The target is a thioredoxin domain-containing protein from Bacteroidales.

Target sequence: MKPIKLFYQARCPFCKRAFNYIDELKKRPVYKDIVIETIEETEHPDIADQYDYYYVPTFYIADEKVHEGGIYPNEVEAIFKKALVQE

Starting minibinder sequence: RLKFKDLSKELQLEIFKEFLKDMPTFARKVSERIGGGPETILKNLSPKSRKYFVDWANYWVDENLN

Predicted starting complex, target first:
Amino acid sequence: MKPIKLFYQARCPFCKRAFNYIDELKKRPVYKDIVIETIEETEHPDIADQYDYYYVPTFYIADEKVHEGGIYPNEVEAIFKKALVQE
Amino acid sequence: RLKFKDLSKELQLEIFKEFLKDMPTFARKVSERIGGGPETILKNLSPKSRKYFVDWANYWVDENLN
Repeated sequence: MKPIKLFYQARCPFCKRAFNYIDELKKRPVYKDIVIETIEETEHPDIADQYDYYYVPTFYIADEKVHEGGIYPNEVEAIFKKALVQE
Repeated sequence: RLKFKDLSKELQLEIFKEFLKDMPTFARKVSERIGGGPETILKNLSPKSRKYFVDWANYWVDENLN
């Protein structure tokens, strides 16, 4: 699979929901091995500044931005499926 | 239950200032693009930025005023 990168801010309610959806999806065998590199933007501003986004959570697959902002469970699953297909 | 849209302009601006404190990466990038102080930034937010902020603001209102 291609690597997934998730930019977030720890206090953001939209990010907390995204992590809940990720955790629920990863209970399913097809997604249990999905690996997400999580980057807290306030702890790593040097990394965050290299990427063109404004709204957390933001998802990248192999450095292609695939979602920016609040996210629903079906959109998280679509990201997982896209990452799996690409390798 | 109160919603952000029902609040005074003055309280809306104060909530936006709290949002900028909570989202320093957003605040920095938007300040670089739009310029000016918080009131000018709020007035000139793109539709996408405004929706993102208003959604956040309704969470804030629910936690702090409802």

All structures and changes in binding described here are computational predictions, and none has been confirmed by measurement.

The M23F/D55E variant of the binder is predicted to gain substantial affinity over the starting design. In a binder loop, F23 lies against target C12 and V56, as methionine did. In helix 4, E55 keeps the contact with target F14, and neighbouring binder W56 now reaches target P13. The rigid phenyl ring may fill its nonpolar site better, although the effects of the two mutations cannot be separated. This variant becomes the reference, the design on which further mutations are made and judged.

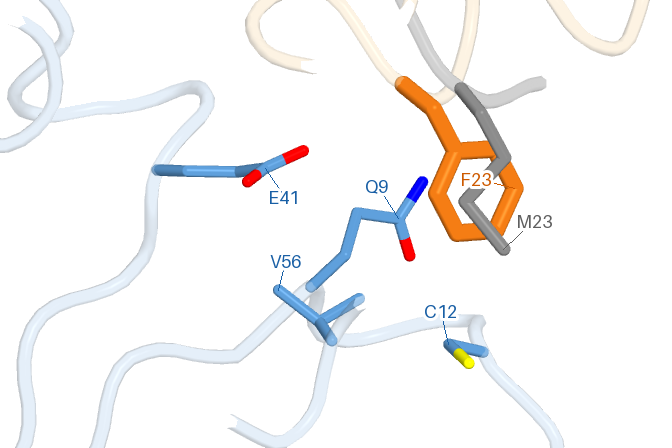
Binder M23F near target Q9, C12, E41 and V56, with the old side chain gray, the new one orange and target residues blue. These views use one predicted model apiece and draw its polar contacts as dashes; the text goes by what most predictions agree on, which may be fewer bonds.

If the binder takes on D22Q, in helix 1, its engagement with the target will likely be impaired. Glutamine keeps the backbone hydrogen bond to target Q9, but trades the salt bridge with target R11 for packing and a bond to that residue's backbone. Binder T25 also loses its hydrogen bond to target E41. The neutral contacts appear not to make up for the charge pair.

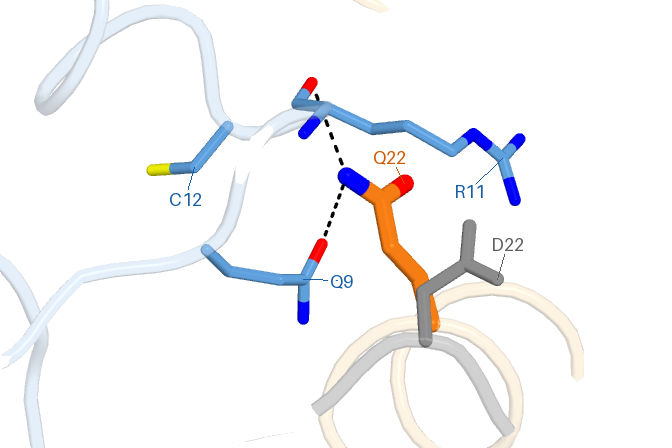
Binder D22Q beside target Q9, R11 and C12.

If D22Y is engineered into the binder, the target is expected to find it a much looser partner. The ring rests against target R11, but the salt bridge is again lost, as is the bond from binder T25 to target E41. This suggests that the arginine is better matched by a negative charge than by added bulk.

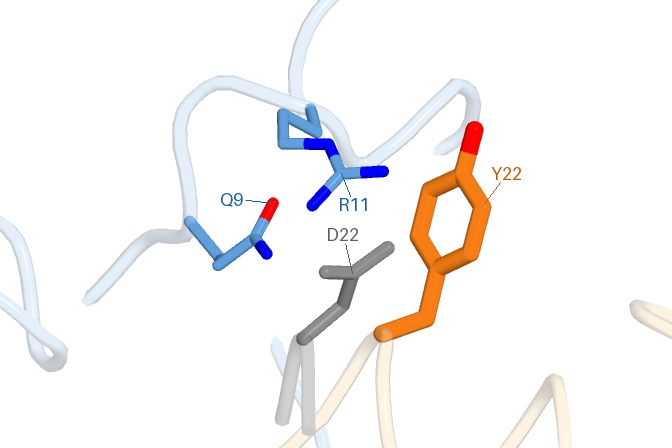
Binder D22Y beside target Q9 and R11.

The binder bearing K29Y, in helix 2, is predicted to engage the target far less tightly than the reference does. Lysine donates hydrogen bonds to the backbone of target Y51 and Y53, whereas tyrosine only lies against target Y54. Binder V30 also loses contact with target Y54, and binder S49 its backbone bond to target Y55. A stiff ring probably cannot reach into this target loop as a flexible cation can.

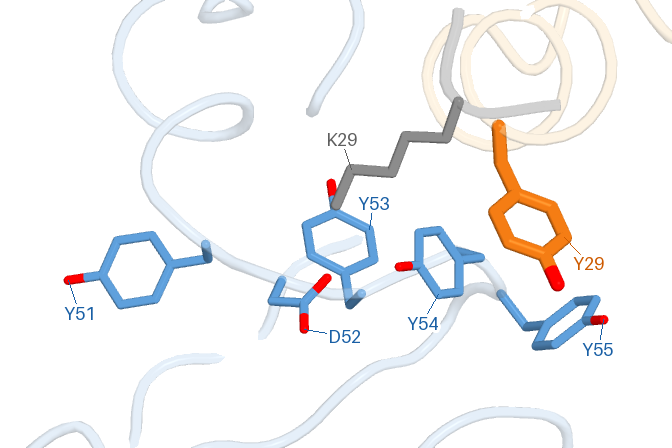
Binder K29Y with the target loop from Y51 to Y55.

Y52F and W56V, both in helix 4, leave the binder about as potent as the reference in predicted binding. Binder F52 still meets target F14 and Y55 but, lacking a hydroxyl, drops the hydrogen bond to the backbone of target V56. The valine keeps contact with target F14 but not P13. Elsewhere, binder K29 exchanges its bonds to the target backbone for a salt bridge with target D52. Losses and gains may offset each other, and the reference is retained.

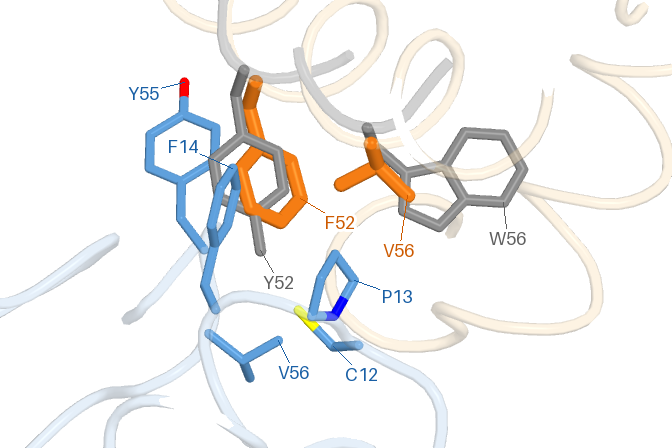
Binder Y52F and W56V with target P13, F14, Y55 and V56.

Following F23S, the binder is modelled to bind the target more weakly. The small, polar serine gives up the loop's packing against target C12 and V56 and only grazes target E41, probably leaving a nonpolar patch uncovered.

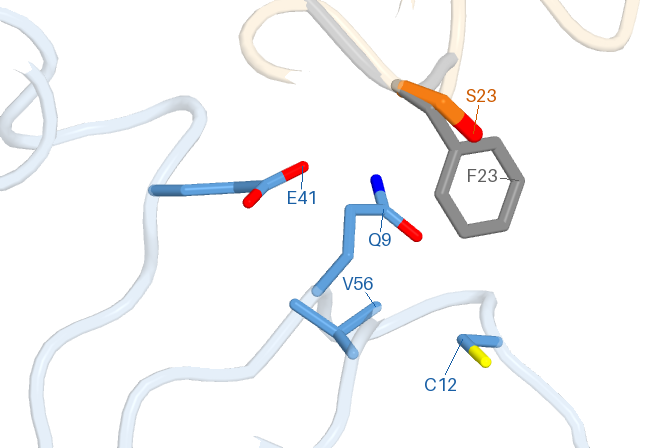
Binder F23S among target Q9, C12, E41 and V56.

The D22Y/P24E variant loses a great deal of predicted affinity. Tyrosine again forfeits the salt bridge with target R11. In binder helix 2, P24 sits against target E41 and T42, whereas glutamate hardly reaches the latter. An acid near target E41 may be unfavourable, but D22Y alone already causes a large loss, so the contribution of P24E is unclear.

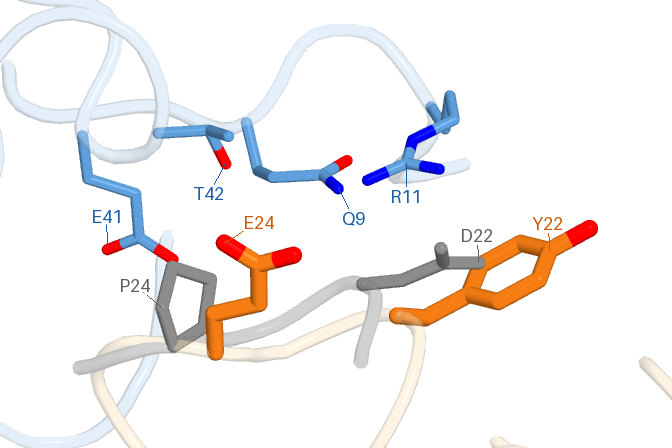
Binder D22Y and P24E with target Q9, R11, E41 and T42.

If the binder takes on K29R, its engagement with the target is expected to be enhanced. Arginine preserves the hydrogen bonds to the backbone of target Y51 and Y53 and the packing against target Y54, while binder F23 gains contact with target Q9. The broad guanidinium group may suit the loop's carbonyls better than lysine's amine, although the contacts change too little to establish this. K29R is carried forward in the new reference.

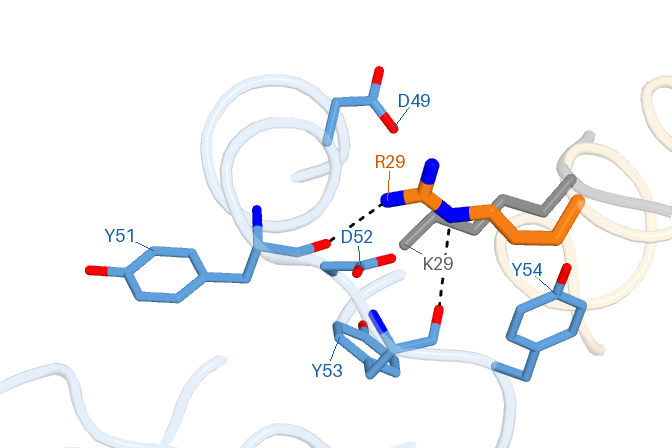
Binder K29R with target D49 and Y51 through Y54.

With F23Y engineered into the binder, the target is predicted to find it an essentially unchanged partner. Tyrosine covers target C12 and V56 as phenylalanine does, though the contact with target Q9 lapses. The ring seems to be what matters, with no evident benefit from the hydroxyl. The reference keeps F23.

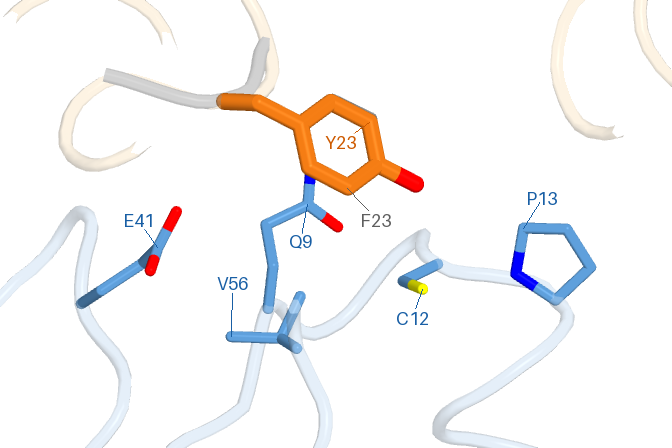
Binder F23Y among target Q9, C12, P13 and V56.

The binder bearing Y52I and Y59W is computed to engage the target far less tightly than the reference does. In the reference, binder Y52 lies against target F14 and Y55 and bonds to the backbone of target V56, while binder Y59 touches target P13 and F14 and hydrogen-bonds to target R17. The variant cannot be placed reliably on the target, so its contacts are unknown, and neither helix 4 mutation can be singled out.

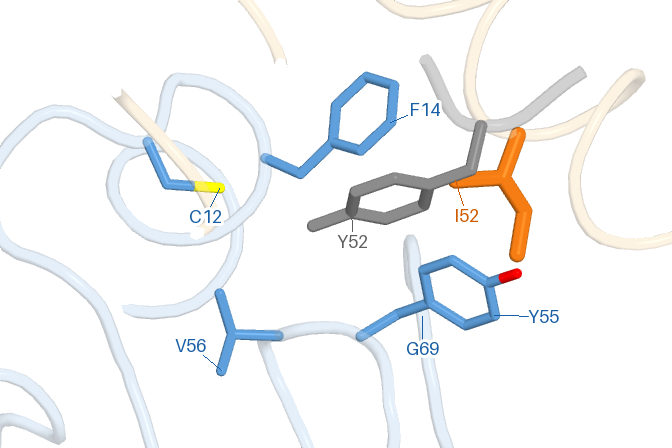
Binder Y52I near target F14, Y55, V56 and G69.

D22L and F23H together are expected to render the binder much less potent than the reference at binding the target. Leucine holds the backbone bond to target Q9 but cannot pair with the charge of target R11. Histidine, smaller and more polar than phenylalanine, merely brushes target C12, E41 and V56. Both losses plausibly contribute, given the earlier single mutations at these positions.

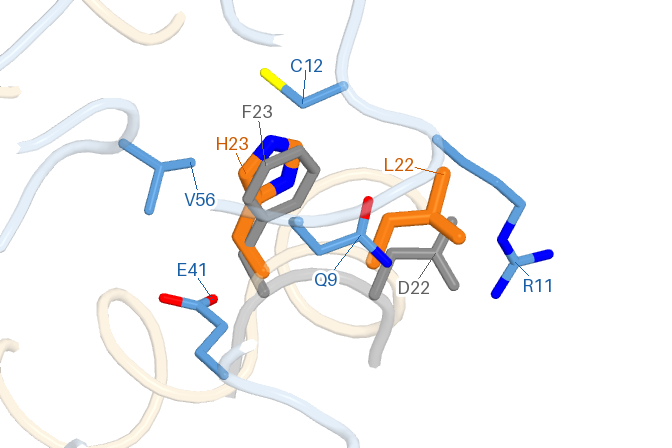
Binder D22L and F23H with target Q9, R11, C12, E41 and V56.

Following R29M, the binder is predicted to bind the target far more weakly. Methionine lies along target Y54 and Y55 but has no donor for the backbone of target Y51 and Y53. A new salt bridge between binder E55 and target R17 does not compensate. As with tyrosine at this position, packing alone appears insufficient.

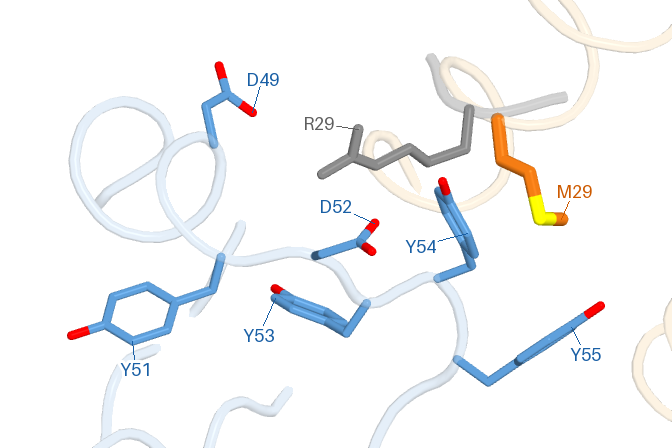
Binder R29M with target D49 and Y51 through Y55.

The Y52D/Y59N variant suffers a large drop in computed affinity. No dependable model of its complex emerges, so new contacts cannot explain the result. Short polar side chains presumably fail to cover target P13, F14 and Y55 as the binder's tyrosine rings do.

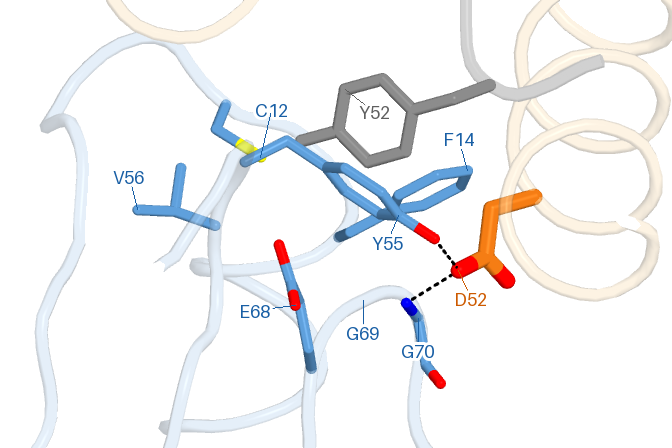
Binder Y52D near target C12, F14, Y55 and V56.

If the binder takes on Y52L alone, its engagement with the target is predicted to be severely impaired. The bound arrangement is again uncertain, but here the loss traces to a single position. Since leucine is hydrophobic, and the variant containing Y52F is tolerated, the site by target F14 and Y55 seems to call specifically for an aromatic ring.

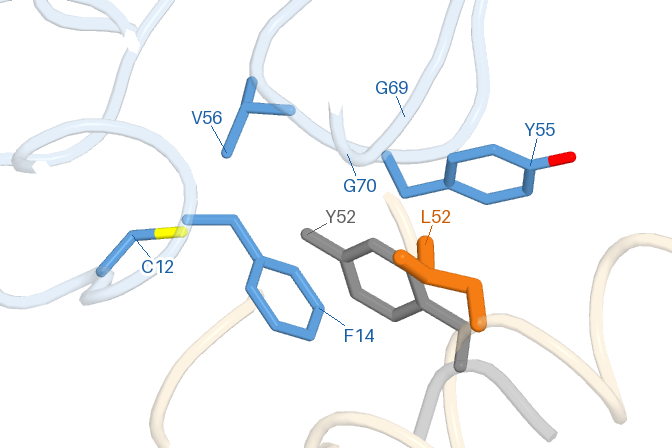
Binder Y52L near target F14, Y55, V56 and G69.

If T25I is engineered into helix 2, the target is expected to find the binder a tighter partner. Threonine hydrogen-bonds to target E41 and Y53. Isoleucine gives up those side-chain bonds, but bonds to E41 through the backbone and nestles among target E41, A48, D49 and Y53. Binder R29 gains a salt bridge and a backbone bond with target D49, and binder F26 reaches target Y54. Broader packing and these neighbouring gains probably outweigh the lost polar contacts. This variant becomes the reference.

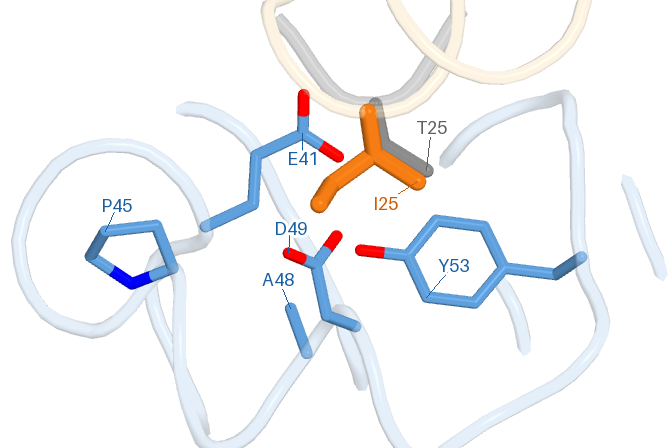
Binder T25I among target E41, P45, A48, D49 and Y53.

The binder bearing S49F, in helix 4, is modelled to engage the target far less tightly than the reference does. Serine holds target Y55 through both backbone and side-chain hydrogen bonds. Phenylalanine replaces these with packing against target Y54 and Y55, while binder I25 and R28 lose their packing against target D49. The bulky ring may be prying apart a closely fitted region.

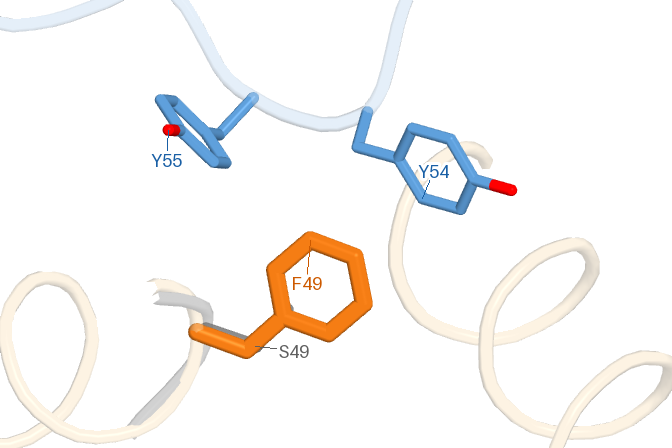
Binder S49F beside target Y54 and Y55.

The best design overall carries M23F, T25I, K29R and D55E. It is predicted to bind far better than the starting design, and its interface is modelled with confidence.

Final sequence: RLKFKDLSKELQLEIFKEFLKDFPIFARRVSERIGGGPETILKNLSPKSRKYFVEWANYWVDENLN

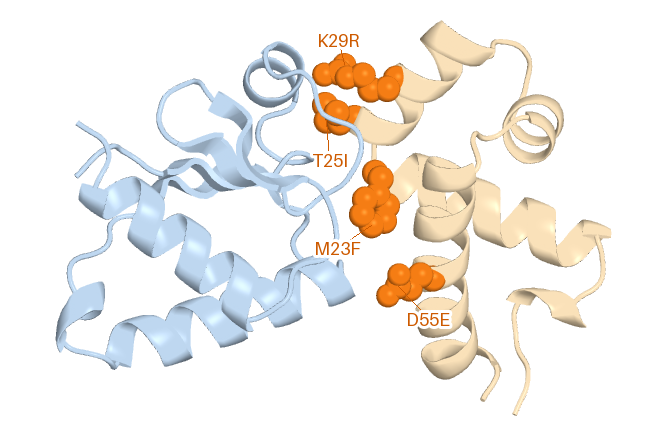
The final complex, with the target pale blue, the binder pale orange and side chains that differ from the start as orange spheres.

Against this target, the predictions favor aromatic rings at two binder positions: phenylalanine or tyrosine at 23, over target C12 and V56, and tyrosine, or possibly phenylalanine, at 52, against target F14 and Y55. Binder E55, W56 and Y59 complete the cover around target F14. The favored charges are aspartate at binder position 22, paired with target R11, and a long cationic donor at 29, preferably arginine, reaching target D49 and the backbone of target Y51 and Y53. Binder position 25 does better with nonpolar isoleucine than with threonine, and position 49 with a small, hydrogen-bonding serine than with phenylalanine.

The binder changes to avoid, on these predictions, are removing the charge at 22 or 29, placing smaller polar residues at 23, using nonaromatic residues at 52, and adding a bulky ring at 49.